# Editing an antibody Fv against an Anaerocolumna Hpt domain

A lone lysine stands out in the binding site, a largely helical surface where glutamates lie among hydrophobic side chains. The target is an Hpt domain-containing protein from unclassified Anaerocolumna, possibly a single domain of it, and the binder is an antibody Fv. All structures are computed, and every effect on binding is an estimate that no experiment has checked.

Target sequence: MDEIIVDIYSFRKDAGLDYDTLKELYFIFAEEIIQEKNEINTYLEQNKAEELLPVVHKMKGIASSYRTPVILEIAVGLESKLKNKDFDTLEPVINQLNKAIAQVADAIALYFQN

Starting design: VH: EVKLEESGGGLVQPGGSMKLSCAASGFNLSIFRMDWVRQSPEKGLEWVAEIGYKPKDYAIHYAESVKGRFTVSRDDSKSSVYLQMNSLRAEDTGIYYCSGLFYRYWGQGTLVTVSA VL: QVVLTQSPGIMSASPGEKVTITCSASSSVSLLYWFQQKPGTSPKLWIYSASNLISGVPARFRGSGSGTSYSLTISRMEAEDAATYYCQQAFDYPYTFGGGTKLEIK

Here is the predicted structure of the unmutated complex.
């Protein structure tokens, strides 16, 4: 099944923004998501799973706003595990999240390369 | 063109109430979170509150200094965000800005003066 | 609460002089913004994610740093750069600003 990586076209129409403003916002979004990913990986390496929930919650919010359903779906699942203190299965989900973020960043760069 | 315009500031006595408005144009407010930031000579810039684009308990956050006294809300059909300020203190005096889209856009600010 | 400490509070620089403004965080942050503000105007987002210039910001500006130590550098001061600069962390609630650095032209 195909998954929508990032729906920039739909977001542009819904947001009512011109191309240059949209490009700037998506670049800011990409940098923010990458920094949040780095923080998540650092907390995981430090065995501080309880510190993840605020970061994941924030990531979920902006992924929804910027139409990145792959990130959103994984973040919802990760948030659920964290709320239930199901820490034993975090690493595979965070690995999926890391891959999804890389895919989204690449898709954004490709969309706006012109 | 994205524009944010604050209104509703003025002079108010300590213990009083005031409601600020932020009107958004040039974009669809309903899919963005928005922040209130205030500024005074004594404290500089101070974040006040954030409201998410779908209001829920977890999507609203307040600075400790205003929690319990201020309520942020939104009306997407009017492209507006609001800040209800109750039990006002002299320390709440300042210019109040709304800001959004990763702080890329700010309104011109509205002055709130809390003085006897 | 993450406290951001800016240094210096006030400084003057001659045209062409290199300027460095620092922002120190009480704990590690990952989402650090810089704002420029001139008297009578709203803050303007200047640098996002520590090092990325907003479109239209002159190339003489540079942001750097990570963790708890951040800086804004102007390679050669211009008169139009006289302003107050604020850092902000937007990672952990409550979001916090530095106290500001007022940069004056000599």
């Amino acid at each position: 099944m195909d998954e929508i990586i990032v729906d920039i076209y739909s977001f542009r129409k819904d947001a009512g923004l011109d191309y240059d403003t949209l490009k700037e916002l998506y670049f800011i979004f990409a940098e923010e998501i990458i920094q949040e990913k780095n923080e998540i990986n650092t907390y995981l390496e430090q065995n501080k799973a309880e510190e993840l929930l605020p970061v994941v919650h924030k990531m979920k919010g902006i992924a929804s706003s910027y139409r990145t359903p792959v990130i959103l779906e994984i973040a919802v699942g990760l948030e659920s595990k964290l709320k239930n203190k199901d820490f034993d299965t975090l690493e595979p989900v965070i690995n999926q999240l890391n891959k999804a973020i890389a895919q989204v960043a690449d898709a954004i760069a490709l969309y706006f390369q012109n | 063109e994205v524009k944010l315009e604050e209104s509703g500031g003025g002079l108010v006595q300590p213990g009083g109430s005031m409601k600020l408005s932020c009107a958004a144009s040039g974009f669809n407010l309903s899919i963005f979170r928005m922040d209130w930031v205030r500024q005074s000579p004594e404290k500089g810039l101070e974040w006040v509150a954030e409201i998410g684009y779908k209001p829920k308990d977890y999507a609203i956050h307040y600075a400790e200094s205003v929690k319990g006294r201020f309520t942020v809300s939104r009306d997407d059909s009017k492209s507006s965000v609001y800040l209800q300020m109750n039990s006002l203190r002299a320390e709440d005096t300042g210019i109040y800005y709304c800001s959004g889209l990763f702080y890329r856009y700010w309104g011109q600010g509205t002055l709130v003066t809390v003085s006897a | 609460q993450v406290v951001l400490t800016q240094s210096p509070g006030i400084m003057s620089a001659s045209p062409g002089e290199k300027v460095t403004i620092t922002c120190s965080a009480s704990s590690s942050v990952s989402l650090l913004y810089w704002f420029q503000q001139k008297p009578g105007t709203s803050p303007k987002l200047w640098i996002y994610s520590a090092s990325n210039l907003i479109s239209g910001v002159p190339a003489r500006f540079r942001g750097s740093g990570s963790g708890t130590s951040y800086s804004l550098t102007i390679s050669r001061m211009e008169a139009e750069d006289a302003a107050t600069y604020y850092c902000q962390q937007a990672f952990d609630y409550p979001y916090t600003f530095g106290g500001g650095t007022k940069l004056e032209i000599k």

Numbering is sequential along each chain. Binder residues are marked VH or VL, and unmarked residues belong to the target. Each candidate is built from and compared with the current lead, initially the starting design.

## VH p.Phe27Gly + VH p.Leu101Asn

Predicted affinity decreases sharply, and the starting design remains the current lead. In it, VH Phe27 (CDR-H1) lies against Leu17, and VH Leu101 (CDR-H3) against Leu17 and Leu25. The candidate cannot be placed reliably on the target. Removing one nonpolar side chain and making the other polar probably weakens this hydrophobic patch.

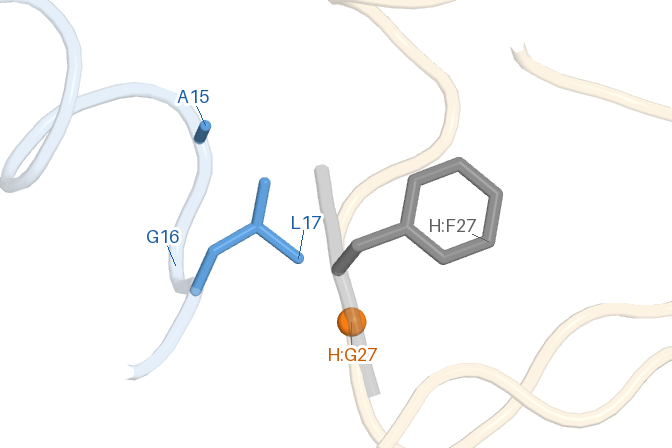
VH p.Phe27Gly is overlaid on the earlier pose near Ala15, Gly16 and Leu17, with the old side chain gray, the new residue orange and the target blue. Each close-up shows one of several predicted models, with close polar atoms joined by dashes; the text follows the consensus of the predictions, so the two can differ.

## VH p.Ile31Leu + VL p.Leu31Lys + VL p.Asn52Lys

Predicted affinity is essentially unchanged, and the edits are not kept. VH Leu31 retains contact with Asp14 and Ala15 but loses Phe11. In CDR-L1, VL Lys31 forms salt bridges to Glu32 and Glu36, where leucine rested on Glu32 and Gln35. VL Lys52 turns a marginal contact with Glu31 into another salt bridge. Lost packing, including that of VH Leu101 on Leu17, may offset the charge pairing.

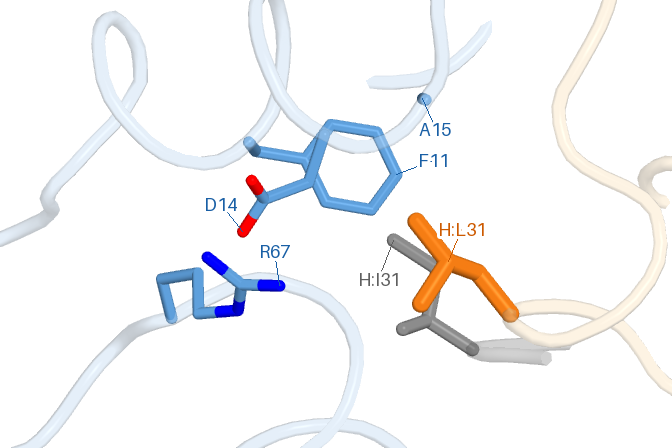
VH p.Ile31Leu is shown with Phe11, Asp14, Ala15 and Arg67.

## VH p.Phe27Tyr + VL p.Tyr95Asp

By the model, this candidate is far less likely to bind, and it is dropped. VH Tyr27 still meets Leu17, but VL Asp95 (CDR-L3) loses the tyrosine's hydrogen bond to Lys58, the site's lysine. Despite its complementary charge, aspartate may be too short to reach. VH contacts with Phe11, Leu17 and Ser65 also lapse at other positions.

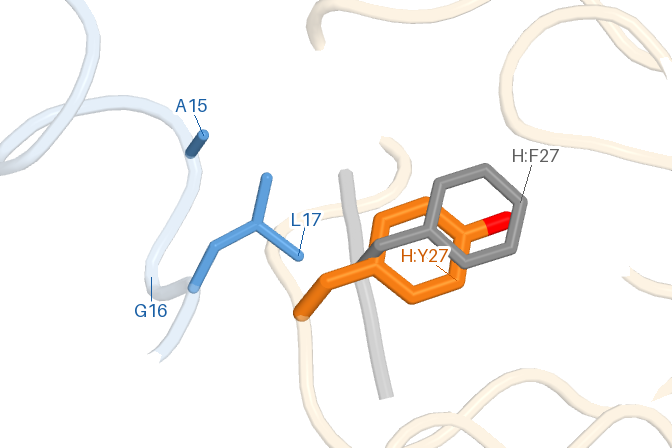
VH p.Phe27Tyr appears beside Ala15, Gly16 and Leu17.

## VH p.Tyr58Arg + VL p.Tyr48Asp

The pair brings a large decrease in predicted affinity and is discarded. VH Tyr58 has no stable target contact, whereas the framework residue VL Tyr48 lies against Ile28 and Glu31. The candidate's binding geometry is uncertain, but exchanging that ring for a negative charge near Glu31 is the likelier cause.

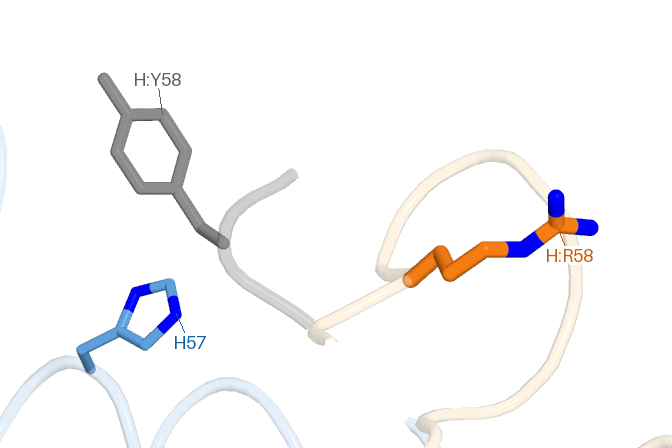
VH p.Tyr58Arg is superimposed on the earlier pose near His57.

## VH p.Phe102Gly + VL p.Ile54Val + VL p.Ser55Thr

Binding becomes much less likely in the model, so the current lead stands. VH Phe102 (CDR-H3) contacts Ile28, Phe29, Glu32 and Tyr66. In CDR-L2, VL Ile54 grazes Glu24 and Ile28, and VL Ser55 makes a backbone hydrogen bond with Glu24. No dependable pose emerges for the candidate. Glycine removes packing and may loosen the loop, though the VL edits could also contribute.

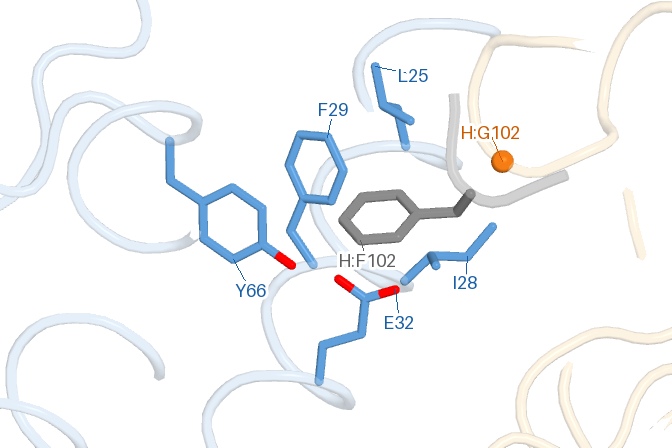
VH p.Phe102Gly is shown among Leu25, Ile28, Phe29, Glu32 and Tyr66.

## VL p.Ser30Asn + VL p.Leu31Ile

These edits leave predicted affinity about level and are not adopted. Where serine only brushed Gln35 and Glu39, VL Asn30 hydrogen-bonds to the Gln35 backbone and to Glu39. VL Ile31 keeps Glu32 and trades Gln35 for Glu36. The new bonds may do little more than replace bonds to water.

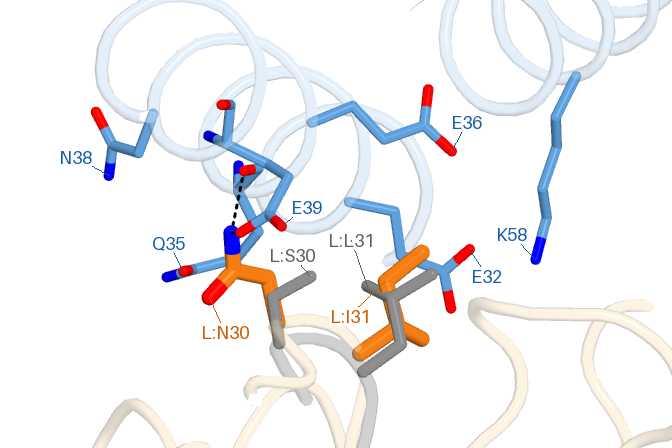
VL p.Ser30Asn + VL p.Leu31Ile are shown with Glu32, Gln35, Glu36, Asn38, Glu39 and Lys58.

## VH p.Leu101Lys + VL p.Asn52Met

A steep decrease in predicted affinity rules this candidate out. The model finds no convincing arrangement for the complex. VL Asn52 had little contact with Glu31 to lose, so the likelier problem is a charged lysine where VH Leu101 meets Leu17 and Leu25.

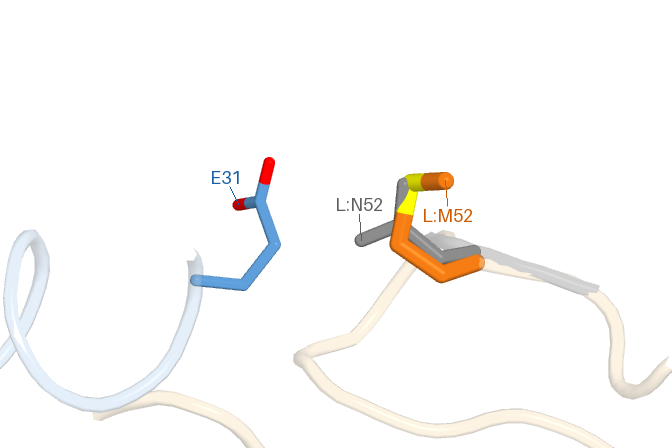
VL p.Asn52Met is laid onto the earlier pose beside Glu31.

## VH p.Tyr53Asp + VH p.Phe102Ser + VL p.Leu31Lys

Predicted affinity increases, and this candidate becomes the current lead. In CDR-H2, VH Asp53 hydrogen-bonds to Ser65, replacing the tyrosine's bond to Ser64 and packing on Ser65. VH Ser102 keeps only Ile28 of the phenylalanine's partners. VL Lys31 lies along Glu32 and forms a salt bridge with Glu36.

Elsewhere, VH Phe32 gains Leu25 and VH Pro55 gains Ser64 and Ser65, while CDR-L3 loses contacts with Val55 and Lys58. Smaller side chains may let the loops settle differently, but no single edit can be credited. The large ring at VH 102 is evidently dispensable in this combination.

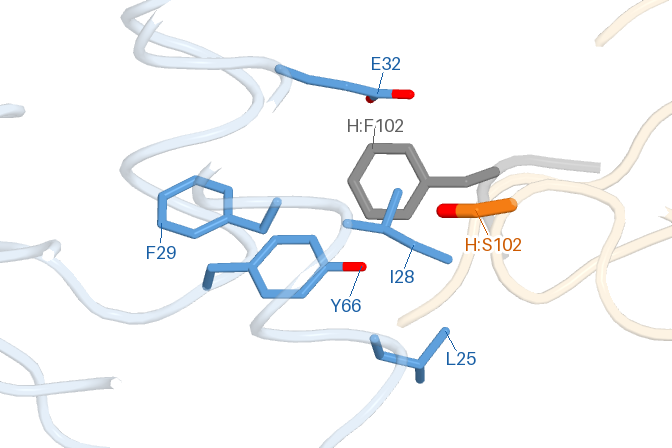
VH p.Phe102Ser is drawn with Leu25, Ile28, Phe29, Glu32 and Tyr66.

## VH p.Ile31Leu + VH p.Lys56Phe

The model rates this candidate more likely to bind, making it the current lead. VH Leu31 again keeps Asp14 and Ala15 and gives up Phe11. VH Phe56 (CDR-H2) covers Lys58, Gly61 and Ile62, where lysine reached only Gly61. The bond from VH Asp53 to Ser65 and the contact of VH Leu101 with Leu17 disappear. A ring plausibly suits the flat surface at glycine and removes a positive charge near Lys58, although its effect is not isolated.

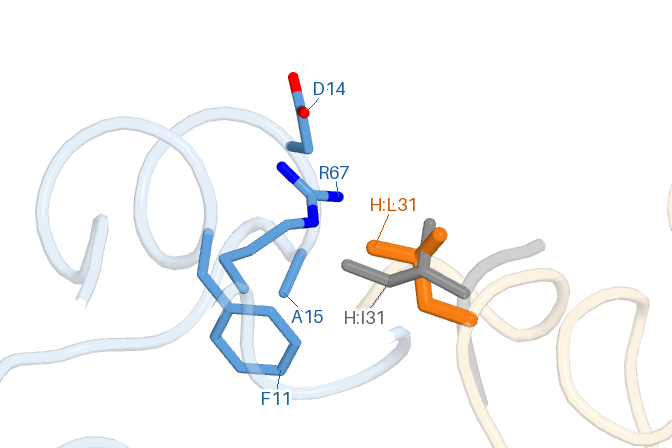
VH p.Ile31Leu is displayed next to Phe11, Asp14, Ala15 and Arg67.

## VH p.Leu101Phe + VL p.Tyr48Arg

Predicted affinity decreases markedly, and neither edit is retained. VH Phe101 still touches Leu25. VL Arg48 keeps Ile28 and adds a salt bridge to Glu31, but loses the tyrosine's contact with Phe27. VH Ser102 also leaves Ile28, and VL Tyr33 loses its hydrogen bond to Glu32. The new charge pair apparently cannot compensate for a disturbed fit.

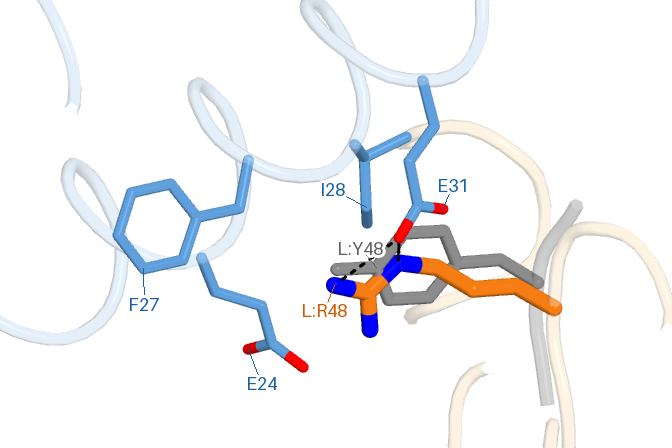
VL p.Tyr48Arg is shown with Glu24, Phe27, Ile28 and Glu31.

## VL p.Lys31Tyr + VL p.Ile54Ser

The modeled likelihood of binding hardly moves, so the current lead is kept. VL Tyr31 replaces the salt bridge to Glu36 with a hydrogen bond, retains Glu32 and adds Gln35. VL Ser54 hydrogen-bonds to Glu24 instead of resting against it. Both glutamates seem to accept a neutral donor.

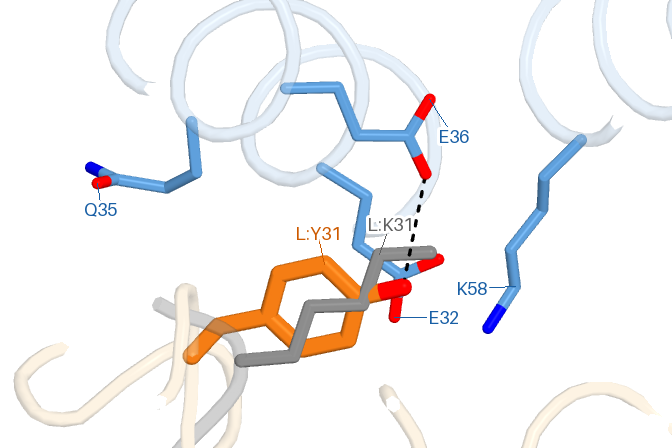
VL p.Lys31Tyr appears with Glu32, Gln35, Glu36 and Lys58.

## VH p.Pro55Thr + VH p.Leu101Tyr + VL p.Ile54Asn

This combination is far less likely to bind by the model and is set aside. In the current lead, VH Pro55 contacts Gly61, Ser64 and Ser65, VH Leu101 contacts Leu25, and VL Ile54 contacts Glu24. The candidate's position is unresolved. Losing proline may relax CDR-H2, and tyrosine may fit poorly in the leucine's place.

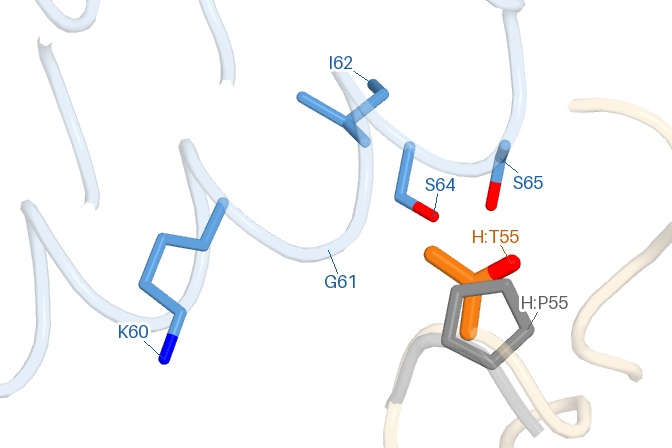
VH p.Pro55Thr is overlaid on the earlier pose with Lys60, Gly61, Ile62, Ser64 and Ser65.

## VL p.Tyr33Pro + VL p.Ile54Val

Predicted affinity decreases, leaving the current lead in place. VL Pro33 cannot supply the tyrosine's hydrogen bond to Glu32 and may distort CDR-L1. The shorter VL Val54 scarcely reaches Glu24. Either loss could account for the result.

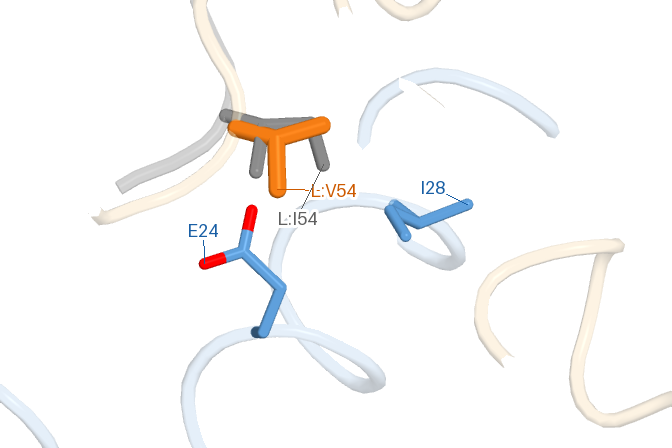
VL p.Ile54Val is shown beside Glu24 and Ile28.

## VH p.Tyr105Asp + VL p.Ile54Glu

The model makes binding less likely, and the pair is not carried forward. VH Asp105 (CDR-H3) loses the tyrosine's packing and hydrogen bond with Thr21, although VH Arg104 takes up both. VL Glu54 places a negative charge near Glu24, and the backbone bond from VL Ser55 to that residue is lost. Repulsion probably contributes.

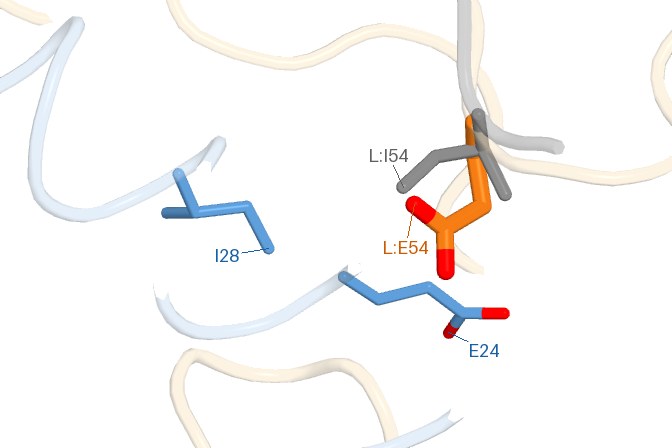
VL p.Ile54Glu is drawn near Glu24 and Ile28.

## VH p.Arg104Leu + VL p.Phe91Tyr

An increase in predicted affinity makes this candidate the current lead. VH Leu104 (CDR-H3) gives up the arginine's salt bridge to Glu24 but lies against Glu24, Leu25 and Ile28. VL Tyr91 (CDR-L3) adds a hydrogen bond to Glu39, while keeping its packing there and its backbone bond with Lys58. VH Leu101 regains Leu17 and VL Ser55 gains a further bond to Glu24, though CDR-H2 loses some contact with Lys58 and Gly61. Broader nonpolar packing and the added hydroxyl may both help.

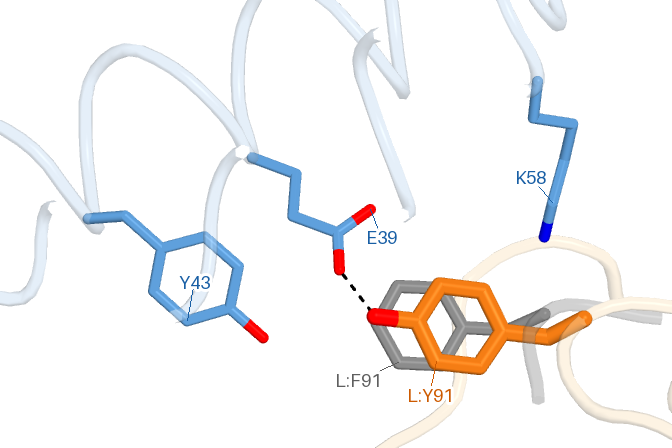
VL p.Phe91Tyr is shown with Glu39, Tyr43 and Lys58.

## The final design

The best design overall carries VH p.Ile31Leu + VH p.Tyr53Asp + VH p.Lys56Phe + VH p.Phe102Ser + VH p.Arg104Leu + VL p.Leu31Lys + VL p.Phe91Tyr. Its predicted affinity is far above that of the start, and its interface is modeled with confidence.

Final sequence: VH: EVKLEESGGGLVQPGGSMKLSCAASGFNLSLFRMDWVRQSPEKGLEWVAEIGDKPFDYAIHYAESVKGRFTVSRDDSKSSVYLQMNSLRAEDTGIYYCSGLSYLYWGQGTLVTVSA VL: QVVLTQSPGIMSASPGEKVTITCSASSSVSKLYWFQQKPGTSPKLWIYSASNLISGVPARFRGSGSGTSYSLTISRMEAEDAATYYCQQAYDYPYTFGGGTKLEIK

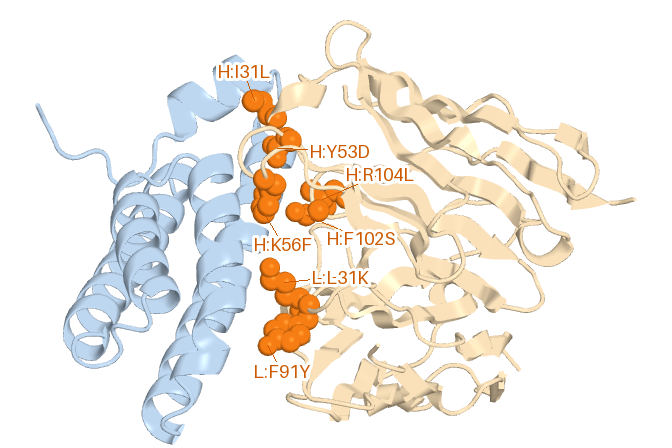
The final complex shows the target in pale blue, the binder in pale orange and the side chains that differ from the start as orange spheres.

## What the predictions favor

Because edits come in groups, these preferences are inferences. The predictions favor nonpolar cover for Leu17, Leu25 and Ile28, supplied by leucines at VH 101 and VH 104, with a small serine sufficient at VH 102. Rings suit VH 32 against Phe11 and Ala15, VH 56 over Gly61 and Ile62, and VL 48 against Phe27 and Ile28. VH Pro55 covers Ser64 and Ser65, and VH Asn28 bonds to the backbone at Asp14 and Ala15.

The polar surface suits hydrogen-bond donors: tyrosines at VL 33 for Glu32, VL 91 for Glu39 and VH 105 for Thr21, serine at VL 55 for Glu24, and lysine or tyrosine at VL 31 for Glu36. Lys58 is held by a backbone bond with VL 91.

The predictions argue against acidic residues near Glu24 and Glu31, and against removing the tyrosines at VL 33, VL 48, VL 95 and VH 105. Every candidate that replaces VH Phe27 or VH Leu101 is also much less likely to bind, by the model. Extra salt bridges do not reliably raise predicted affinity, particularly when nonpolar packing is lost alongside them.